# Changing a nanobody's interface with YfcL

The target was the YfcL protein from Gallaecimonas, or possibly one domain of it.

Target sequence: MAYQQFLDNIQTQLDDLVVTGSDDDLFASGYLQGHVSLSAGQYELEETEPQVAELKVRVKASLNKAIEAGELNPQDQALVVGLWERVSQ

Starting nanobody, numbered sequentially along the chain: QVQLQESGGGLVQAGGSLRLSCAASGRTSRTYAMGWFRQAPGKEREFVAAVQWVRGKTYYADSVKGRFTISRDNAKNTVFLQMNSLKPEDTAVYYCAGNNYFFDDTNPELYKYWGKGTQVTVSS

Co-folded model of the target and the binder:
């Protein structure tokens, strides 16, 4: 899947949850979207051809760092990680 | 599009208090986070405070911690900034801002929706 199409697909899925989902979906989608946008923005500044596989590595690392810093309780952690696994296919 | 309307600004003496309000309206659904920025003449817009929609987590600039309190009324799509112990250096135009995701709550370039601003003037 091309890099930009991958990002667009994620954005579409997360936007749908903001409109139609529960409060947990709103939280998880907003939180995850922030990590995806940060990782993609930093990666694209490196002036190399972006690859989906590398972006996934960076997003997972960004999430793990936040989790290790204690930003999420266990329930919210499960929501965010599960959502990432679902939208990143 | 989300439209944001600030109110509650004005002139107050140092040590006084003001409460700012920001009402959100428009066709879009819920935002992830809303916050406040301020801009004094000749300075860059700076972060003041932000609050998450559903989890209620709050964030403050160091310069306002302990004096300002941000809160949200989800039923009214309104965010409030209670400003206590005001100082002349708090004088600025205060802008309400919002966005559909949390990214970096201190960077104004990452907020998608902005109000027109409300003037706060703190006299000595």
């Amino acid at each position: 899947m091309a890099y930009q199409q991958f990002l667009d697909n994620i954005q579409t899925q997360l936007d749908d949850l903001v409109v139609t989902g529960s409060d947990d979906d709103l939280f998880a989608s907003g939180y995850l979207q922030g990590h995806v946008s940060l990782s993609a923005g930093q990666y694209e500044l490196e002036e190399t051809e972006p690859q989906v596989a590398e972006l996934k590595v960076r997003v997972k690392a960004s999430l793990n760092k936040a989790i290790e810093a204690g930003e999420l309780n266990p329930q919210d952690q499960a929501l965010v990680v599960g959502l990432w696994e679902r939208v990143s296919q | 599009q989300v439209q944001l309307q600030e109110s509650g600004g004005g002139l107050v003496q140092a040590g006084g208090s003001l409460r700012l309000s920001c009402a959100a309206s428009g066709r879009t659904s819920r935002t992830y986070a809303m916050g406040w920025f301020r801009q004094a003449p000749g300075k860059e817009r700076e972060f003041v405070a932000a609050v998450q929609w559903v989890r209620g987590k709050t964030y403050y600039a160091d310069s306002v911690k302990g004096r300002f309190t941000i809160s949200r009324d989800n039923a009214k799509n309104t965010v409030f900034l209670q400003m206590n112990s005001l100082k002349p250096e708090d004088t600025a135009v205060y802008y309400c801002a919002g966005n559909n995701y949390f990214f970096d709550d201190t960077n104004p370039e990452l907020y998608k929706y902005w109000g027109k601003g409300t003037q706060v003037t703190v006299s000595s």

All structures and binding outcomes here are computed predictions, with no measurements behind them.

## CDR3 and its neighboring loops

Step 1 introduced Y101W+L110G, which was predicted to impair binding severely. The binder's Tyr101 had rested against target Gln33, while Leu110, also in CDR3, had no lasting contact. The variant could not be placed reliably on the target. Glycine may have loosened the loop, but the two changes were not separated. The starting design remained the baseline.

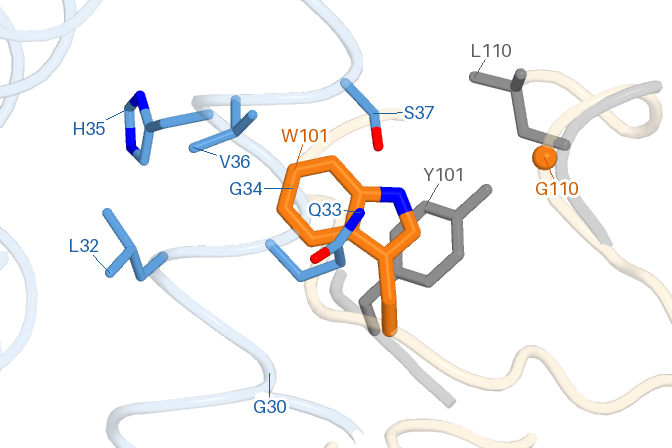
Y101W+L110G overlaid on the earlier pose near target Gly30, Gln33 and Gly34, with old side chains gray, new ones orange and target residues blue. Throughout, dashed lines are the polar contacts of just the one model drawn; the text follows the consensus of the predictions, so the two can differ.

In step 2, with M34V+F102V+F103R+Y111A, predicted binding strength shrank sharply. The binder's Phe102 had formed a backbone-to-backbone hydrogen bond with target Gly30, and Phe103 had covered target Gly34, Ser37 and Leu38. Binder Met34 and Tyr111 had no steady contacts. No dependable complex emerged, perhaps partly because arginine put a charge against an uncharged patch.

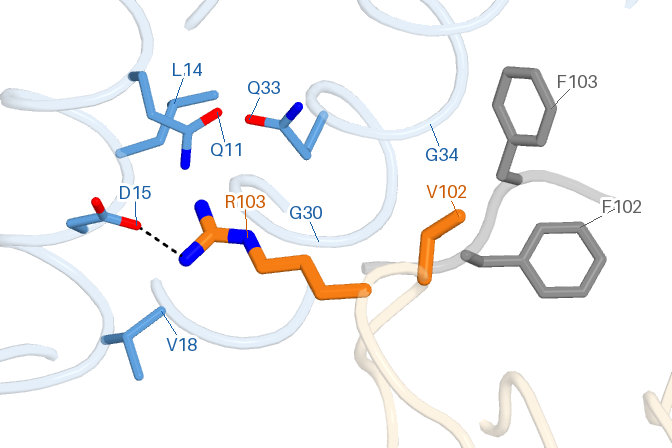
F102V+F103R near target Gln11, Gly30, Gln33 and Gly34.

Step 3 combined V54N+K57W+Y101W+F103I, and its computed binding outlook was positive. In CDR2, Asn54 kept valine's contacts with target Asp23 and Leu26, adding a hydrogen bond to Asp23 and contact with Phe27. Trp57 reached target Phe27 and Leu72, nonpolar partners that suit an indole ring, where lysine had made no regular contact.

In CDR3, Trp101 stayed against target Gln33, and the smaller Ile103 retained only target Leu38. Elsewhere, binder Gln52 met target Phe27, and binder Arg55 gained a salt bridge to target Asp23. No change could be credited individually, and all four entered the baseline.

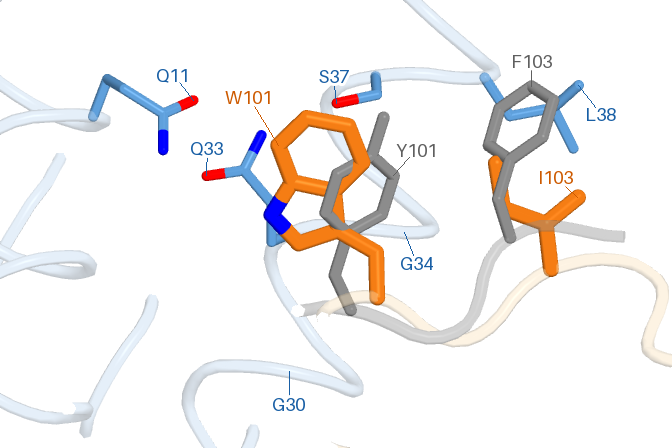
Y101W+F103I beside target Gln33, Gly34, Ser37 and Leu38.

Carrying W101H in step 4, the modelled complex appeared far less stable than the baseline. The binder's Trp101 had lain against target Gln33, and with histidine no convincing arrangement was found. Since this change came alone, it suggested that the site needs a broad ring surface, which the smaller, more polar imidazole could not supply.

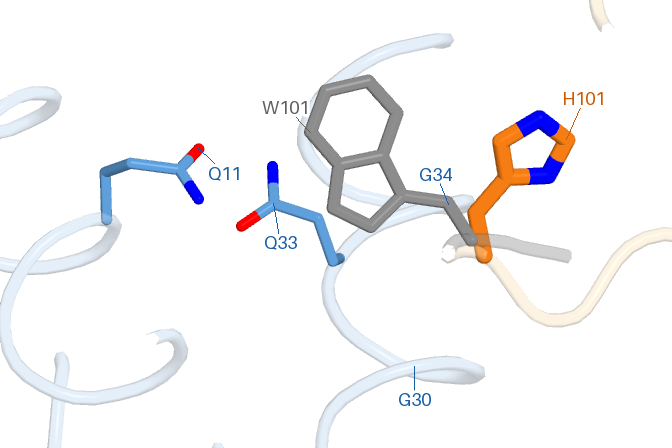
W101H overlaid on the earlier pose near target Gln11, Gly30, Gln33 and Gly34.

Step 5, M34V+W57R+W101Y+I103F, was a large predicted regression. It replaced the binder's Trp57, which had touched target Phe27 and Leu72, and restored the original CDR3 residues facing target Gln33 and Leu38. Binder Met34 had no lasting contact. The variant's placement was uncertain, so losing the tryptophan surfaces was only a plausible explanation.

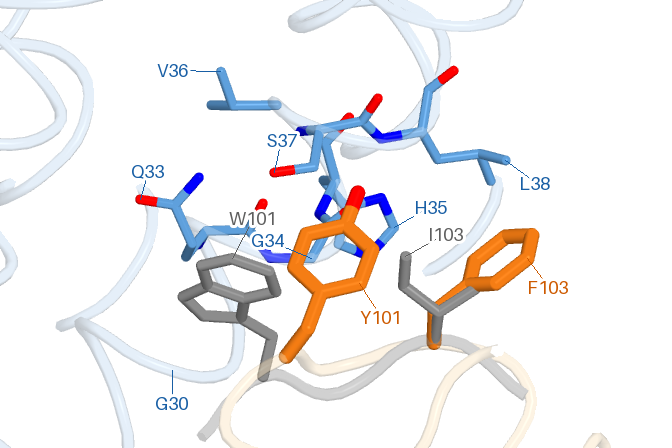
W101Y+I103F overlaid on the earlier pose near target Gln33, Gly34, Ser37 and Leu38.

## CDR1 and the target's aromatic patch

For Y32L+Q52F+N100M+F102Y in step 6, predicted affinity declined steeply. The binder's Tyr32 had sat against target Phe27, Gly30 and Tyr31. Binder Gln52 shared Phe27, Asn100 grazed Gly30, and Phe102 touched Tyr31 while hydrogen bonding to the Gly30 backbone. All four changes thus reshaped the surface facing one target patch, and without a reliable complex none could be singled out.

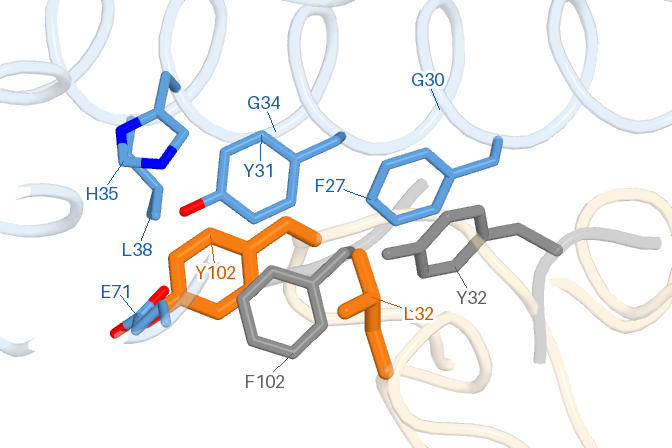
F102Y+Y32L around target Phe27, Gly30, Tyr31 and His35.

Swapped into the baseline in step 7, Y32F+W53L boosted predicted binding. The binder's Phe32 kept tyrosine's contacts with target Phe27, Gly30 and Tyr31, suggesting that the hydroxyl was dispensable. Neither tryptophan nor leucine at CDR2 position 53 consistently touched the target, and binder Arg30 lost contact with target Leu26. The contacts did not explain the gain. Both changes were carried forward.

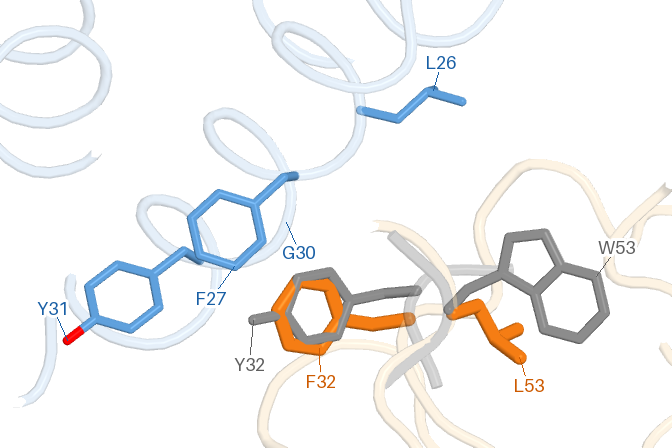
Y32F+W53L near target Leu26, Phe27, Gly30 and Tyr31.

## The arginines of CDR1 and CDR2

With S29V+R30K+R55K+F102W in step 8, computed binding strength fell greatly. In this baseline, binder Arg30 formed a salt bridge with target Asp15 and touched Val18, whereas Lys30 only met target Leu26. Binder Lys55 kept target Phe27 and the bridge to Asp76, but lost the bridge to Asp24.

Binder Val29 lost serine's glancing contacts with target Val18 and Leu26, and Trp57 left target Leu72. Binder Trp102 engaged target Tyr31 and the Gly30 backbone, where this baseline's phenylalanine only brushed Gly34 and His35. The lost bridges suggested that lysine, despite its matching charge, was a poor substitute for arginine's broad guanidinium group.

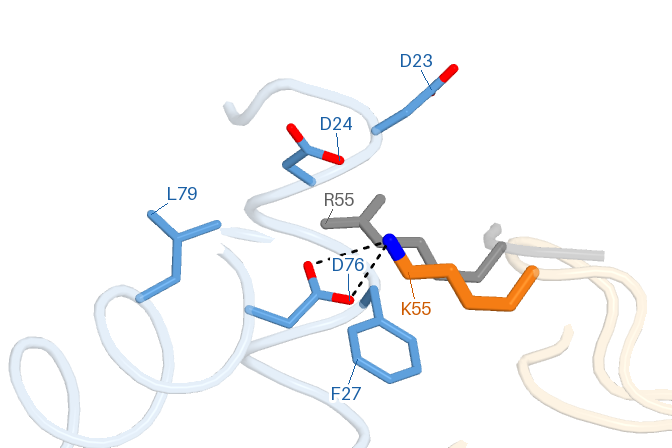
R55K among target Asp23, Asp24, Phe27 and Asp76.

Step 9 made R30T+R55Y, for which the predicted outlook was strongly negative. Neither replacement was charged, so binder position 30 could no longer form its salt bridge with target Asp15, nor position 55 with target Asp24 and Asp76. That loss may explain why no trustworthy binding geometry was found.

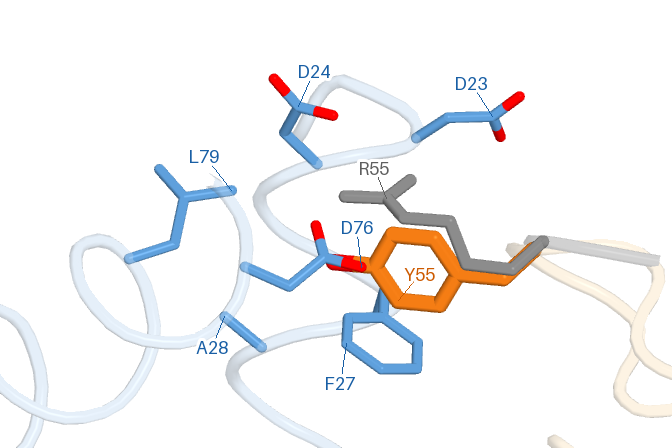
R55Y overlaid on the earlier pose near target Asp23, Asp24, Phe27 and Asp76.

With R30H+W57L in step 10, the computed complex looked much less stable than the baseline. Histidine is shorter than arginine and mostly neutral, probably a poorer partner for target Asp15 and Val18. Leucine offered less surface than tryptophan to target Phe27 and Leu72. Either could have mattered, and the variant had no dependable placement to inspect.

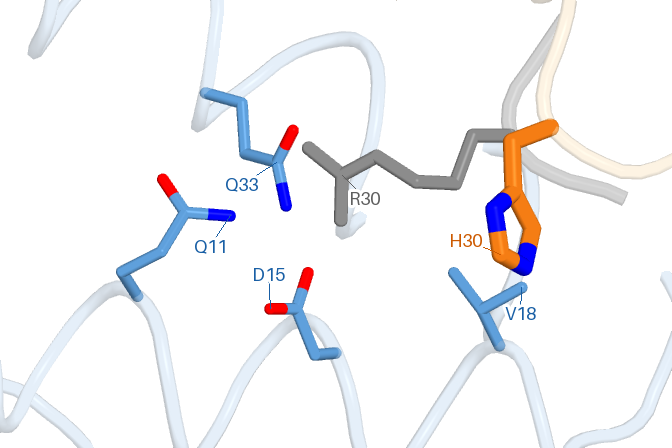
R30H near target Gln11, Asp15, Val18 and Gln33.

## CDR3 beyond the contact surface

Step 11, D105L, was a predicted improvement and joined the baseline. Neither aspartate nor leucine at binder position 105 held a steady target contact, so direct interactions did not account for it. Removing a negative charge might have eased the approach to an aspartate-rich site, or altered the loop's preferred shape, but both ideas were conjecture.

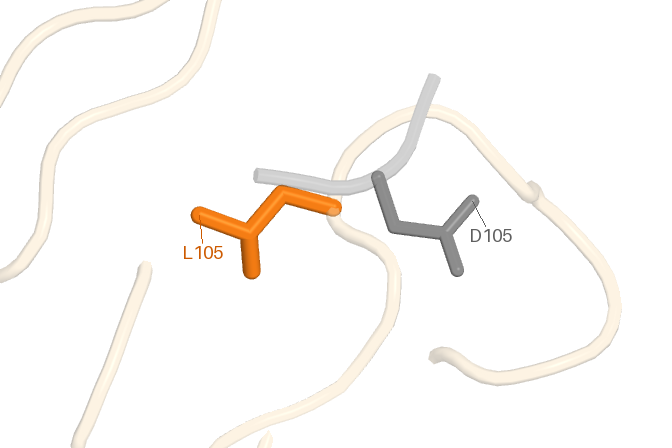
D105L, with no target residue close enough to be drawn.

## CDR2 and the acidic cluster

For N54K in step 12, predicted affinity declined sharply. The binder's Lys54 still lay against target Leu26 and Phe27, but asparagine's hydrogen bond to target Asp23 disappeared. So did the baseline's salt bridge between that aspartate and Lys76 of the binder framework. A lysine near an acid might look attractive, but a short, well-placed hydrogen bond donor apparently mattered more here than added charge.

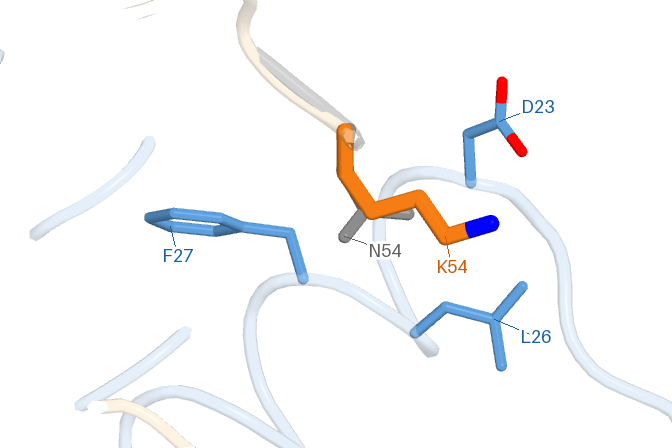
N54K beside target Asp23, Leu26 and Phe27.

Step 13 restored two starting residues with N54V+W101Y, which greatly impaired modelled binding. Binder Val54 touched target Asp23 and Phe27 but lost the hydrogen bond and the Leu26 contact. Binder Tyr101 kept target Gln33 and Gly34 but missed Gly30, which tryptophan had also covered.

Although binder Ile103 gained target Gly34, Phe32 and Trp57 both lost target Tyr31, and binder Lys76 lost its bridge to target Asp23. The reversions seemed to disturb the fit well beyond their own positions.

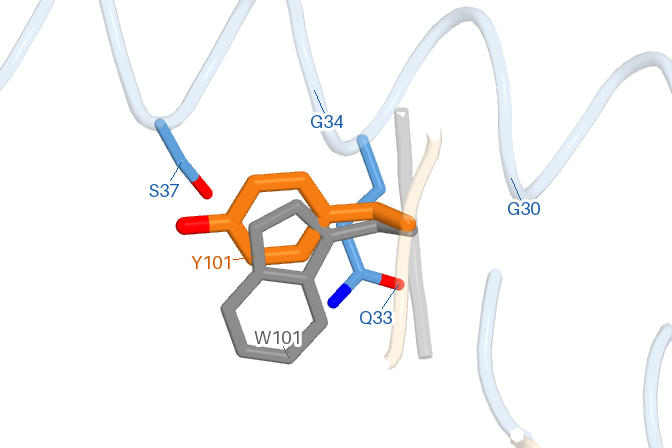
W101Y against target Gly30, Gln33, Gly34 and Ser37.

For R55T in step 14, expected binding strength dropped heavily. The binder's Arg55 had bridged target Asp23, Asp24 and Asp76 while lying against Phe27 and Asp76. Threonine gave no credible complex, presumably because its small hydroxyl-bearing side chain supplied neither the reach nor the charge.

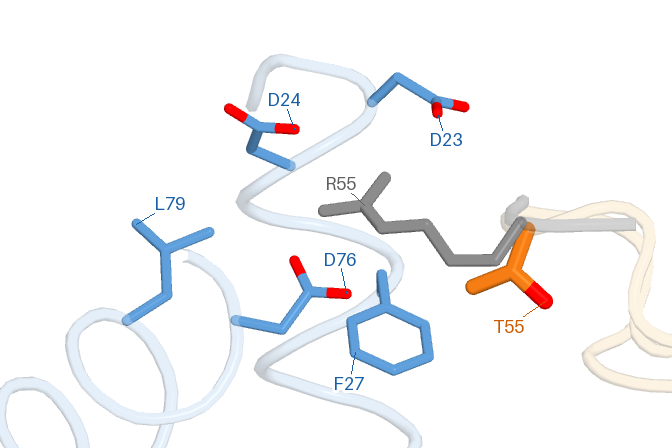
R55T overlaid on the earlier pose near target Asp23, Asp24, Phe27 and Asp76.

Step 15 tried R55I, and the computed outlook was again strongly negative. Isoleucine could in principle offer nonpolar surface to target Phe27, but nothing to the aspartates that arginine had engaged, and the binder could not be positioned with confidence. Hydrophobic bulk alone did not appear sufficient here.

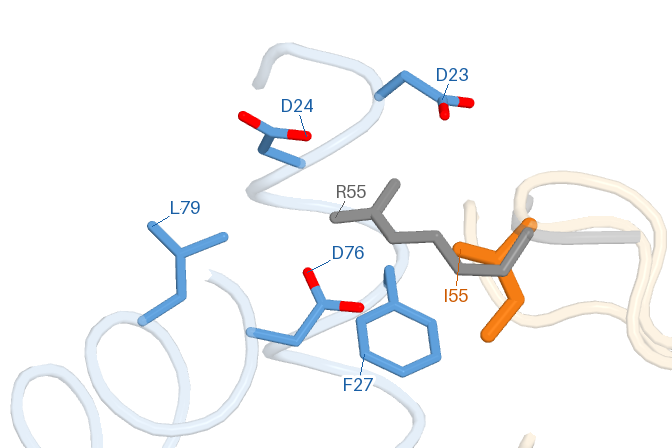
R55I overlaid on the earlier pose near target Asp23, Asp24, Phe27 and Asp76.

## Where CDR2 and CDR3 meet the target

Carrying S29L+N54Y+R55K+F102I in step 16, the predicted complex appeared far less stable than the baseline. Binder Ser29 had only skimmed target Val18 and Leu26, but Asn54 and Arg55 had engaged the acidic cluster, and Phe102 had met target Gly30 and Tyr31. No reliable structure resulted. Earlier single changes made positions 54 and 55 reasonable suspects, though this combination isolated neither.

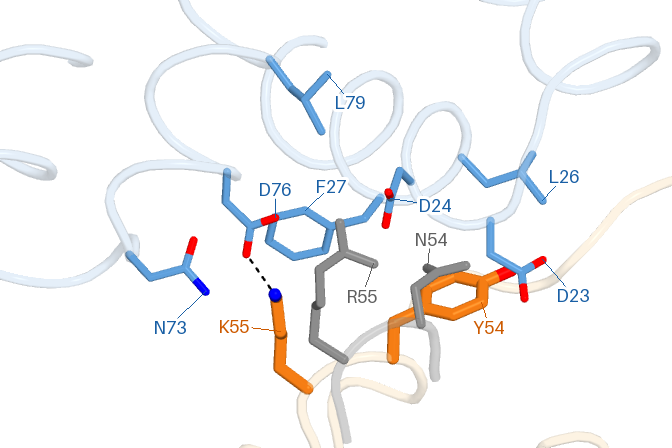
R55K+N54Y near target Asp23, Asp24, Leu26, Phe27 and Asp76.

Step 17, W57I+F102T, was a major predicted regression. Binder Ile57 lost tryptophan's contacts with target Phe27, Tyr31 and Leu72. Binder Thr102 kept the backbone hydrogen bond to target Gly30, which uses no side-chain atoms, but lost Tyr31.

Elsewhere in the binder, Trp101 gained target Ser37 and Leu38 and Ile103 gained target Tyr31, while Phe32 left target Phe27 and Tyr31 and Asn54 lost its bond to target Asp23. Removing both rings apparently shifted the binder into a poorer fit.

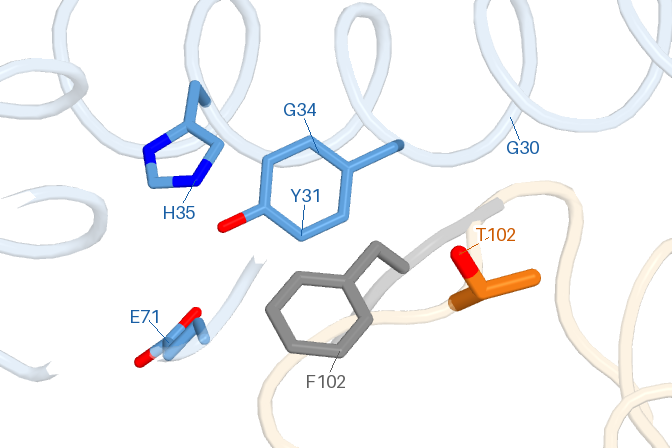
F102T near target Gly30, Tyr31, Gly34 and His35.

## What the predictions favor against YfcL

The best design was the baseline from step 11, carrying Y32F+W53L+V54N+K57W+Y101W+F103I+D105L. It was predicted to bind far better than the start, with moderate confidence in its modelled interface.

Final sequence: QVQLQESGGGLVQAGGSLRLSCAASGRTSRTFAMGWFRQAPGKEREFVAAVQLNRGWTYYADSVKGRFTISRDNAKNTVFLQMNSLKPEDTAVYYCAGNNWFIDLTNPELYKYWGKGTQVTVSS

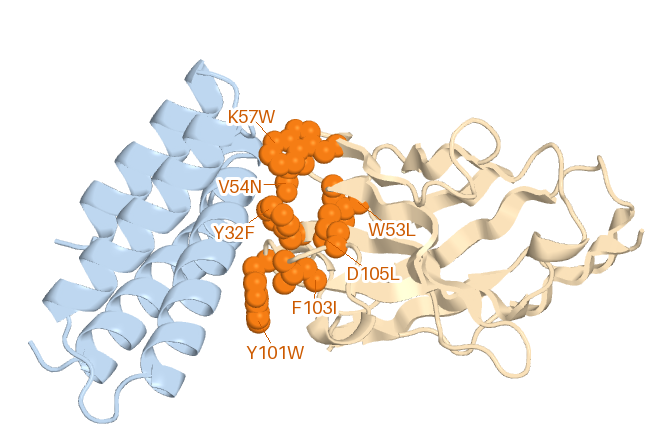
The whole final complex, with the target pale blue, the binder pale orange and side chains that differ from the start as orange spheres.

The predictions favored precise polar partners for the target's acids. The clearest were the binder's Arg55, spanning target Asp23, Asp24 and Asp76, and its short Asn54, hydrogen bonding to Asp23. Binder Lys76 also paired with target Asp23, and Arg30 with target Asp15, although Lys76 was never changed and Arg30 never alone.

They also favored aromatic rings along the target's helical surface from Phe27 to Gly34. A single change supported the binder's Trp101, which covered target Gly30, Gln33 and Gly34. The case for binder Phe32, Trp57 and Phe102 rested on combined changes. These rings gathered around target Phe27 and Tyr31, with binder Gln52 alongside and the Phe102 backbone bonded to target Gly30. Away from the contacts, leucine was preferred to aspartate at binder position 105.

The predictions argued against neutral replacements for binder Arg55, lysine at position 54 and histidine at 101. Less directly, they also disfavored trading the interface arginines for lysines or replacing the contacting rings with smaller, nonaromatic side chains.